A tryptophan on a β-strand of this bacterial cold-shock protein is the landmark of the site. It has aromatic neighbors, and a lysine and several acidic residues lie on the same surface. The binder is an antibody Fv, edited one candidate at a time.

Target sequence: MAERETGTVKWFNAGKGYGFIERDNGEGDVFVHYSAINGAGFKTLDEGQRVEFDVVESDKGPQAQDVEALGESVTSFSTGPEDSEEIFSDDTDSVF

Starting Fv: VH: EVQLQQSGAELVRPGALVKLSCKASGFTVADYPIHWVKQRPEQGLELIGWIHPKYGTLIYDPKFQDKASITADTSSNTAYLQLSSLTSEDTAVYYCARGRKASFDYWGQGTTLTVSS VL: DIKMTQSPSSMSASLGESVTITCKASRDLYGGVSWYQQKPWKSPKTLIYYADELEDGVPSRFSGSGSGQDYSLTISSLESDDTATYYCLQMSYSPYTFGSGTKLELK

Predicted complex (target, then binder):
């Protein structure tokens, strides 16, 4: 099995069907087309969303394949000196 | 009405640390990317980084990774930019902006930071 | 880093004219380009997103176009209120980079 990368969605234009993911490995950004998003209720990507994917090289640069939302995707960020609680939100700016 | 209200002007000495605030109203700060932008007359506009509290995302431009610390406090609906080891190069206007659609749909009014000995 | 070469750096034009401001990227972008207007002592205001989409509340005399490395903002039927500095921004590749700005003054 090829080792999958993880990253963070920078933006996704649902009207045009593509966007970009910032790769965690520091190798820059990767293009994602909507057809590369695995379809289990996840046809678009939200800016800031955590994902896993394979990368293939192309003439136009790296492209993401088999893009999936990470399962337990909510990462707790401290929002103040005394905040340590997990932040969980289902509200997204999904656009079809 | 969506607003981003930034903290007031700061005058600080070199080597100091400052924390700038950006209070959101009309939306929940946790649900959107909040970006920070530095503006100097000769250097134009530079993106510092951004936070998306819902997804736990925190991303910096490499030029600012050792200078800036971005946080958010969802209980006060406020994002913060902390700048450390201040020098005259940090004298600028700093904006926060709400990210949407590979752009910014709302901007704060800006905070002027002056670093002077 | 992607360089956004914005031109011209400044220009003068008359009321009712049409002007075009350009940004050339140092590599192909995929439409993550936006355009901003900034008046003195004010924060920037977004005009165009996704290269060619008009932001809500922005007059239709503003339009964006472009693909690949070449992007432009066109302002038709110039009004005195259009005196400002205009910036492009690319968000296709980190780090995100602004153009150097175009100062537009009406004669």
């Amino acid at each position: 099995m090829a080792e999958r990368e993880t990253g963070t969605v920078k933006w996704f234009n649902a009207g045009k069907g593509y966007g970009f993911i910032e790769r965690d490995n520091g190798e820059g950004d990767v293009f994602v087309h909507y057809s590369a998003i695995n379809g289990a209720g996840f046809k678009t990507l939200d800016e800031g969303q955590r994902v896993e994917f394979d990368v293939v090289e192309s003439d136009k640069g790296p492209q993401a394949q088999d893009v999936e939302a990470l399962g337990e995707s909510v990462t707790s960020f401290s929002t103040g000196p005394e905040d340590s609680e997990e932040i969980f939100s289902d509200d997204t700016d999904s656009v079809f | 009405e969506v607003q981003l209200q930034q903290s007031g002007a700061e005058l600080v000495r070199p080597g100091a640390l400052v924390k700038l605030s950006c209070k959101a109203s009309g939306f929940t700060v946790a649900d959107y990317p909040i970006h920070w932008v530095k503006q100097r007359p000769e250097q134009g506009l530079e993106l510092i980084g951004w936070i998306h509290p819902k997804y736990g995302t925190l991303i910096y431009d490499p030029k600012f990774q050792d200078k800036a610390s971005i946080t958010a406090d969802t209980s006060s609906n406020t994002a913060y930019l902390q700048l450390s080891s201040l020098t005259s190069e940090d004298t600028a206007v700093y904006y926060c902006a709400r990210g949407r659609k590979a752009s910014f749909d709302y901007w704060g009014q800006g905070t002027t930071l002056t670093v002077s000995s | 880093d992607i360089k956004m070469t914005q031109s011209p750096s400044s220009m003068s034009a008359s009321l009712g004219e049409s002007v075009t401001i350009t940004c050339k990227a140092s590599r192909d972008l995929y439409g993550g380009v936006s355009w901003y207007q900034q008046k003195p002592w004010k924060s920037p205001k977004t005009l165009i997103y996704y290269a060619d989409e008009l932001e809500d509340g922005v007059p239709s005399r503003f339009s964006g176009s472009g693909s690949g490395q070449d992007y432009s903002l066109t302002i038709s039927s110039l009004e005195s209120d259009d005196t400002a500095t205009y910036y492009c921004l690319q968000m296709s590749y980190s780090p995100y980079t602004f153009g150097s700005g175009t100062k537009l003054e009406l004669k």

Binder residues are marked HC (heavy chain) or LC (light chain), and unmarked residues belong to the target. Numbering runs sequentially along each chain and follows no antibody scheme. Every structure and outcome here is a computed prediction, untested by experiment.

At the start, the heavy chain mainly covers the stretch from Asp46 to Gln49, while the light chain meets Lys10, Trp11, Tyr18, Phe20 and their neighbors. This design is the first lead.

## Candidate 1: HC D31N

HC Asp31, in CDR-H1, only grazes Ser89, and D31N swaps its acid for an amide. The predicted outcome for engagement of the target is no change. The variant yields no reliable pose, so its contacts are unknown. A residue this peripheral probably contributes little, and the lead stays.

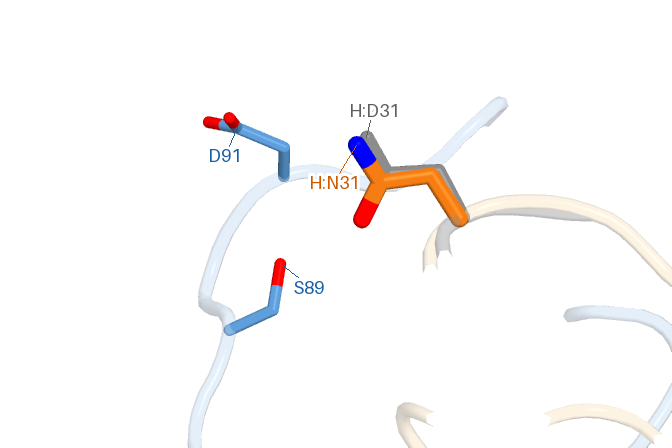
HC D31N, overlaid on the lead's pose near Ser89 and Asp91, with the old side chain gray, the new one orange and target residues blue. In every panel, a dashed line is a polar contact in that particular model; a bond that most other predictions lack is treated as absent in the text.

## Candidate 2: LC S94E

LC Ser94, in CDR-L3, hydrogen-bonds to Lys10 and Glu22, and through its backbone to Asp29. According to the prediction, S94E makes the binder worse at holding the target. No dependable pose emerges. Glutamate could pair with Lys10, but it would also bring a longer, negative side chain close to Glu22 and Asp29, which is the likely cost.

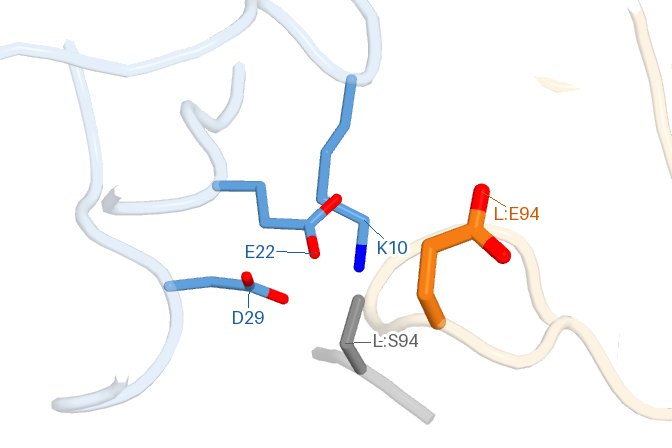
LC S94E with Lys10, Glu22 and Asp29.

## Candidate 3: LC Y50T

LC Tyr50, in CDR-L2, rests against Trp11 and Asn13. The binder bearing Y50T is predicted to perform like the current lead, and the edit is not kept.

In a shifted pose, threonine still touches both residues, hydrogen-bonds to Asn13, and reaches Lys16 through packing and a backbone hydrogen bond. LC Glu53 also picks up Asn13 and Lys16. These new contacts may offset the loss of the ring.

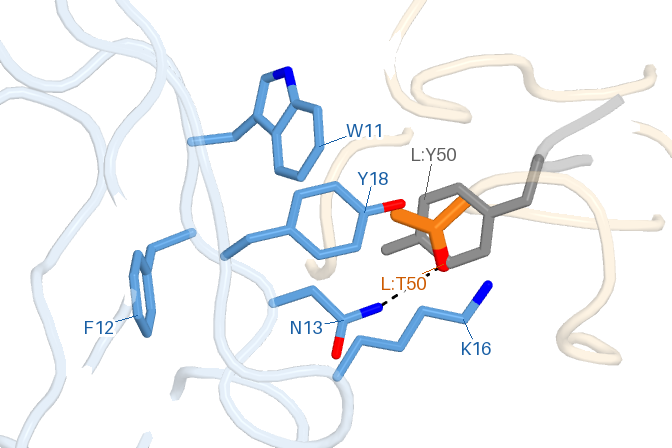
LC Y50T with Trp11, Phe12, Asn13, Lys16 and Tyr18.

## Candidate 4: HC Y55I

HC Tyr55, in CDR-H2, lies against Asp46, Gly48 and Gln49 and hydrogen-bonds to Asp46. Y55I is evaluated for its effect on binding, and the computed call is unfavorable. The variant cannot be placed with confidence. Isoleucine has neither a flat ring nor a hydroxyl, so it probably gives up both the broad packing and the hydrogen bond.

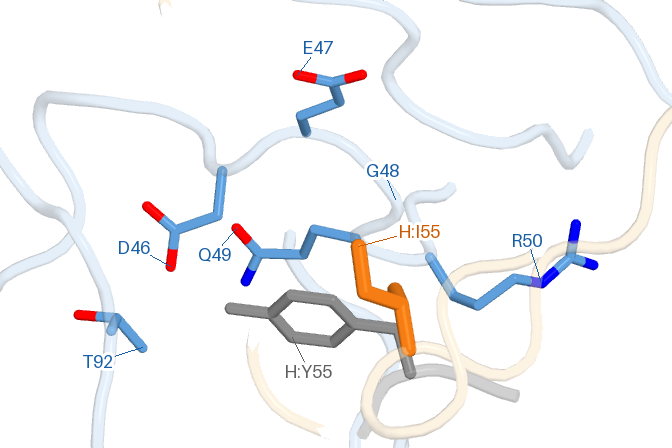
HC Y55I, overlaid on the lead's pose, with Asp46, Glu47, Gly48, Gln49 and Arg50.

## Candidate 5: LC S94V

S94V puts a small hydrophobic group in place of LC Ser94, the partner of Lys10, Glu22 and Asp29. Computationally, this binder compares unfavorably with the current lead, and its pose is uncertain. Valine adds no charge, so repulsion cannot explain both losses at this position. What it shares with glutamate is the absence of a hydroxyl, which can both donate and accept hydrogen bonds.

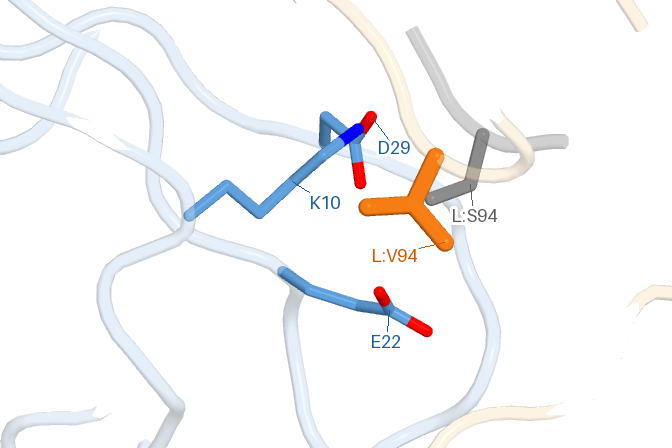
LC S94V, overlaid on the lead's pose, with Lys10, Glu22 and Asp29.

## Candidate 6: LC S92T

LC Ser92, in CDR-L3, makes only glancing contact with Lys10, Trp11, Phe20 and Asp29. S92T adds a methyl group, and the predicted outcome for engagement of the target is a large improvement. This candidate becomes the current lead.

The pose shifts, and LC Thr92 packs against Phe20 and makes a backbone hydrogen bond to Lys10. HC Trp50 also gains contact with Thr8. The methyl plausibly fills space beside the aromatic ring, while β-branching may steady the loop.

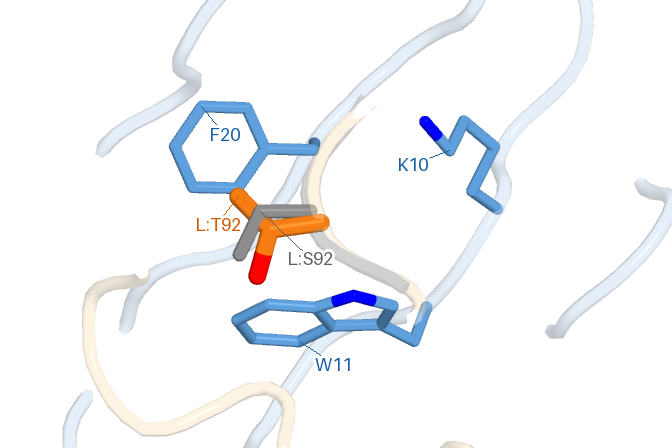
LC S92T with Lys10, Trp11 and Phe20.

## Candidate 7: LC Y96D

LC Tyr96, in CDR-L3, leans on Lys10. According to the prediction, Y96D makes the binder better at holding the target, so it joins LC S92T in the current lead.

Aspartate forms a salt bridge with Lys10, and complementing that charge seems to be worth more than covering it with a ring. The pose also moves. The backbones of HC Lys101 and HC Ala102 now hydrogen-bond to Glu47, which loses its bond to HC His35. The backbone bond to Lys10 passes from LC Thr92 to LC Met91. These rearrangements may contribute to the gain.

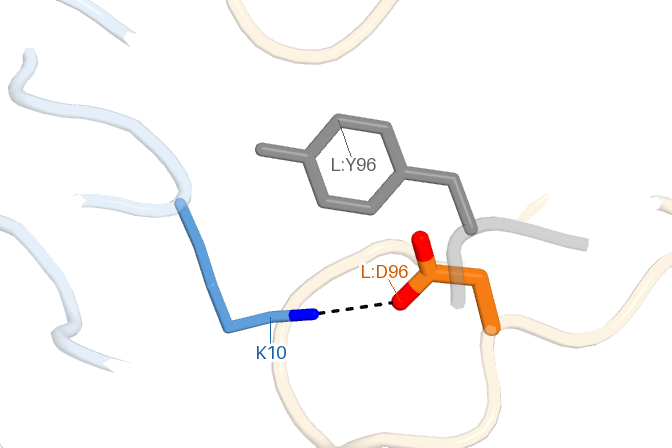
LC Y96D with Lys10.

## Candidate 8: HC K101R

HC Lys101, in CDR-H3, reaches Glu47 through a backbone hydrogen bond. The binder bearing K101R is expected to perform like the current lead, which stays in place. Arginine keeps the same bond and adds no salt bridge, so the shape of the positive group appears unimportant.

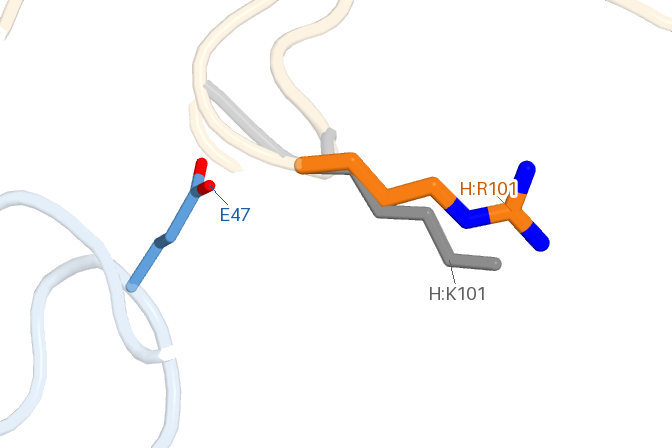
HC K101R with Glu47, the lead overlaid on the variant's pose.

## Candidate 9: HC K101N

K101N shortens HC Lys101, the backbone partner of Glu47, and removes its charge. The computed call on binding is neutral, and the edit is set aside. Asparagine makes the same backbone bond. Together with arginine, it suggests that the main chain does the work here and the charge is dispensable.

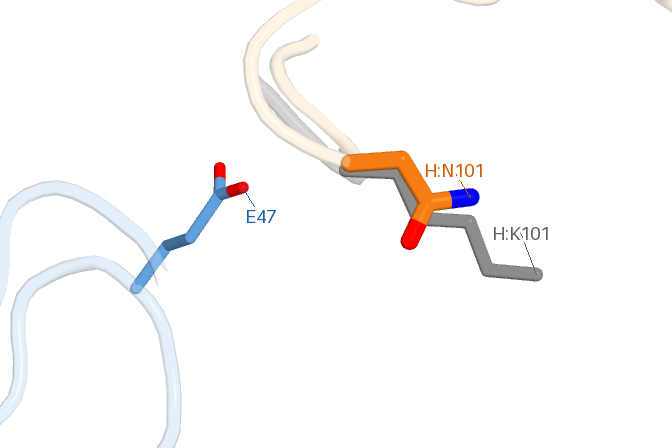
HC K101N with Glu47.

## Candidate 10: LC T92S

In the current lead, LC Thr92 sits against Trp11 and Phe20. T92S restores the original serine while keeping LC Asp96. Computationally, this binder compares unfavorably with the lead, so threonine stays.

Serine still touches Phe20 but no longer packs against Trp11, and in the shifted pose HC Pro33 leaves Glu47. Threonine thus beats serine with either residue at LC position 96, which supports a role for its methyl group.

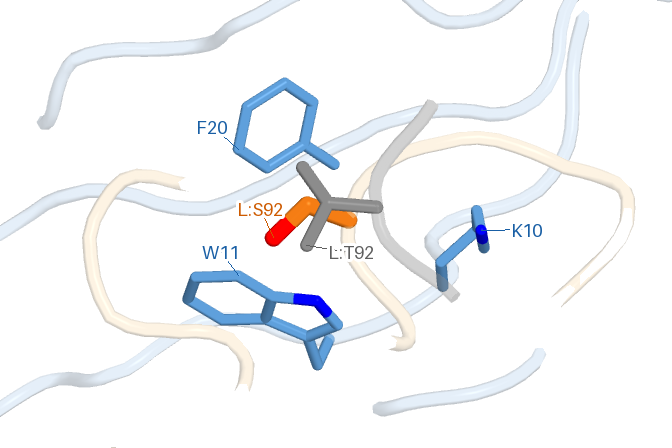
LC T92S with Lys10, Trp11 and Phe20.

## Candidate 11: HC P33R

HC Pro33, in CDR-H1, packs against Glu47, and P33R places a positive charge there. The predicted outcome for engagement of the target is a loss.

Arginine keeps the packing and does form a salt bridge with Glu47. However, HC Ala102 loses its backbone bond to that glutamate, and HC Thr57 no longer packs against Gly48. The long side chain may disturb a fit that is worth more than the new ion pair.

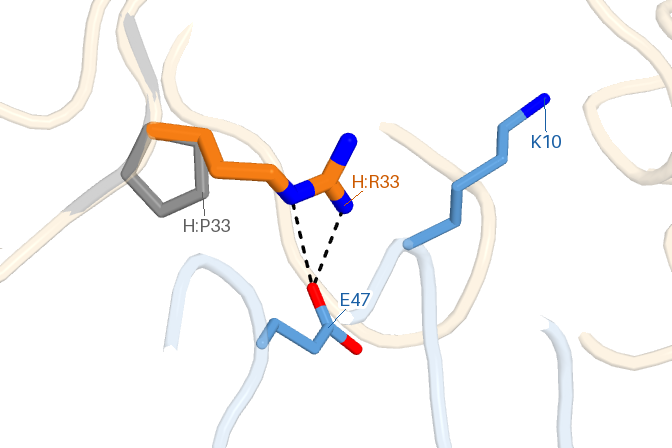
HC P33R with Lys10 and Glu47, the lead overlaid on the variant's pose.

## Candidate 12: LC Y93V

LC Tyr93, in CDR-L3, lies against Phe20 and Asp29. According to the prediction, Y93V leaves the binder no better or worse at holding the target, and it is not adopted. Valine only brushes Lys10 and Asp29, while LC Thr92 regains its backbone bond to Lys10. Either the ring contributes little or that bond makes up for it.

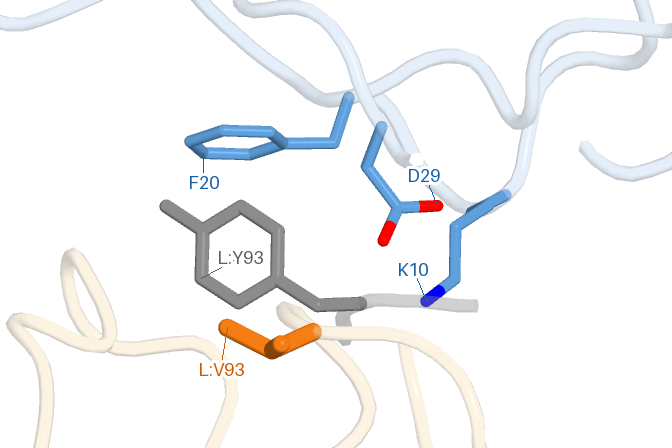
LC Y93V with Lys10, Phe20 and Asp29.

## Candidate 13: LC S94T

LC Ser94 now hydrogen-bonds to Lys10, Glu22 and Asp29, with a backbone bond to Asp29 as well. The binder bearing S94T is predicted to match the current lead, so serine remains.

Threonine preserves these bonds and adds packing against Glu22. It has nearly the shape of valine, which fared worse in the starting design. Although the backgrounds differ, the contrast points to the hydroxyl as the feature that matters.

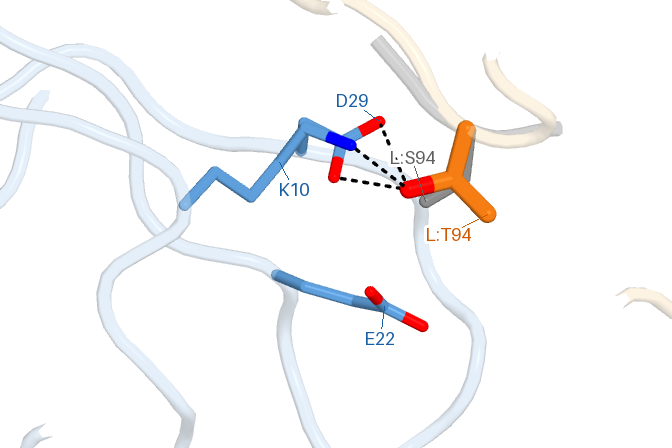
LC S94T with Lys10, Glu22 and Asp29.

## Candidate 14: LC Y50K

In the current lead, LC Tyr50 packs against Trp11 and Asn13 and hydrogen-bonds to the backbone of Phe12. The computed call on the effect of Y50K on binding is unfavorable.

Lysine retains only the contact with Asn13. LC Tyr30 gains Phe31, but HC Pro33 and HC Thr57 lose their packing against Glu47 and Gly48. Since threonine was tolerated earlier, the missing ring is unlikely to be the whole explanation. A flexible, positive side chain may suit this patch near Lys16 poorly.

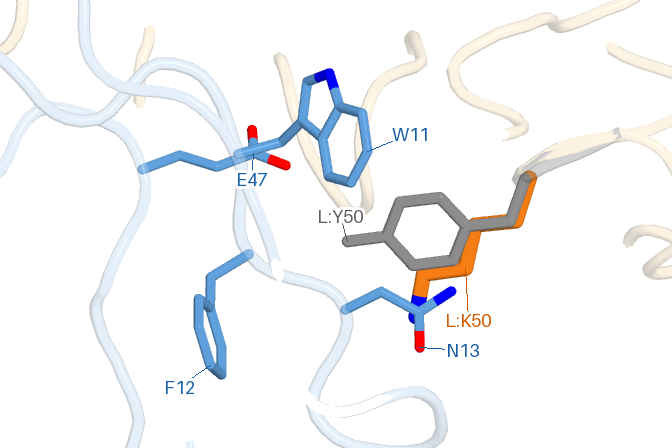
LC Y50K with Trp11, Phe12, Asn13 and Glu47.

## Candidate 15: HC R100S

HC Arg100, in CDR-H3, forms a salt bridge with Asp93 in the starting model but merely skims Glu47 in the current lead. Computationally, the binder carrying R100S binds comparably to the lead, which is retained. Serine has the same marginal contact, suggesting that the arginine does little in this pose.

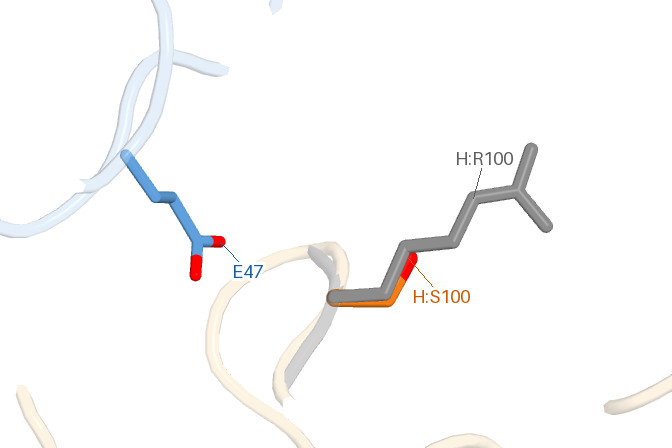
HC R100S with Glu47, the lead overlaid on the variant's pose.

## Candidate 16: LC Y50W

Y50W enlarges the ring of LC Tyr50, which touches Trp11, Asn13 and the Phe12 backbone. The predicted outcome for engagement of the target is no change, and tyrosine stays.

Tryptophan packs only against Asn13. LC Tyr30 gains Phe31, HC Pro33 loses Glu47, and HC Asp73 comes near the like-charged Asp83. Much of this also happens with lysine, so the contacts do not readily explain the different outcomes. Lysine's charge remains a plausible cause.

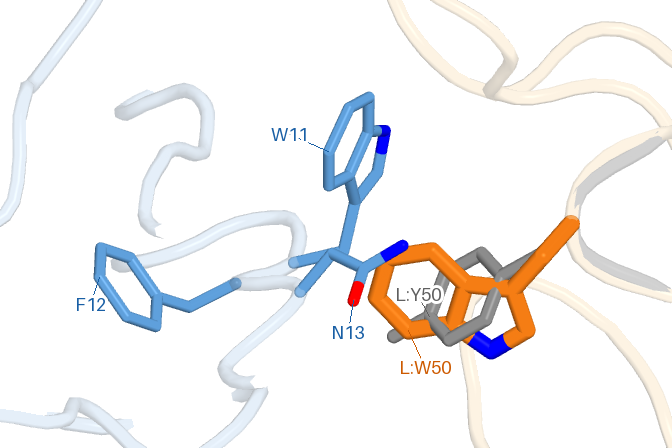
LC Y50W with Trp11, Phe12 and Asn13, the lead overlaid on the variant's pose.

## What the target wants

The best design overall carries LC S92T + LC Y96D. It is predicted to bind far better than the starting Fv, and its interface is modelled with confidence.

Final Fv: VH: EVQLQQSGAELVRPGALVKLSCKASGFTVADYPIHWVKQRPEQGLELIGWIHPKYGTLIYDPKFQDKASITADTSSNTAYLQLSSLTSEDTAVYYCARGRKASFDYWGQGTTLTVSS VL: DIKMTQSPSSMSASLGESVTITCKASRDLYGGVSWYQQKPWKSPKTLIYYADELEDGVPSRFSGSGSGQDYSLTISSLESDDTATYYCLQMTYSPDTFGSGTKLELK

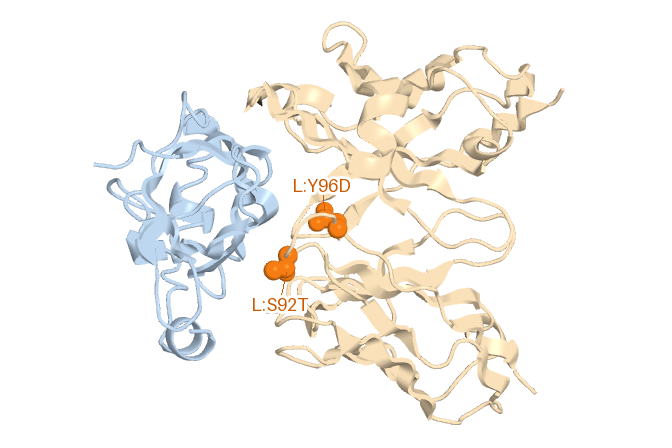
The final complex, with the target pale blue, the binder pale orange and the side chains that differ from the start as orange spheres.

The predictions favor a CDR-L3 closely matched to Lys10 and its neighbors. That means threonine at LC 92 against Trp11 and Phe20, a small hydroxyl side chain at LC 94 among Lys10, Glu22 and Asp29, and aspartate at LC 96 to pair with Lys10. On the heavy chain, they favor keeping HC Tyr55 over Asp46, Gly48 and Gln49, and the compact HC Pro33 beside Glu47, which the CDR-H3 backbone holds. LC Tyr30 and HC Trp50 also line the interface, but no edit tests them.

The substitutions tried at HC 31, HC 100, HC 101 and LC 93 make no predicted difference, and LC 50 accepts tyrosine, threonine or tryptophan. The predictions argue against serine at LC 92, glutamate or valine at LC 94, lysine at LC 50, isoleucine at HC 55 and arginine at HC 33. They favor a new salt bridge where it fits the surrounding contacts, as at Lys10, and disfavor the arginine bridge to Glu47, which appears to displace them.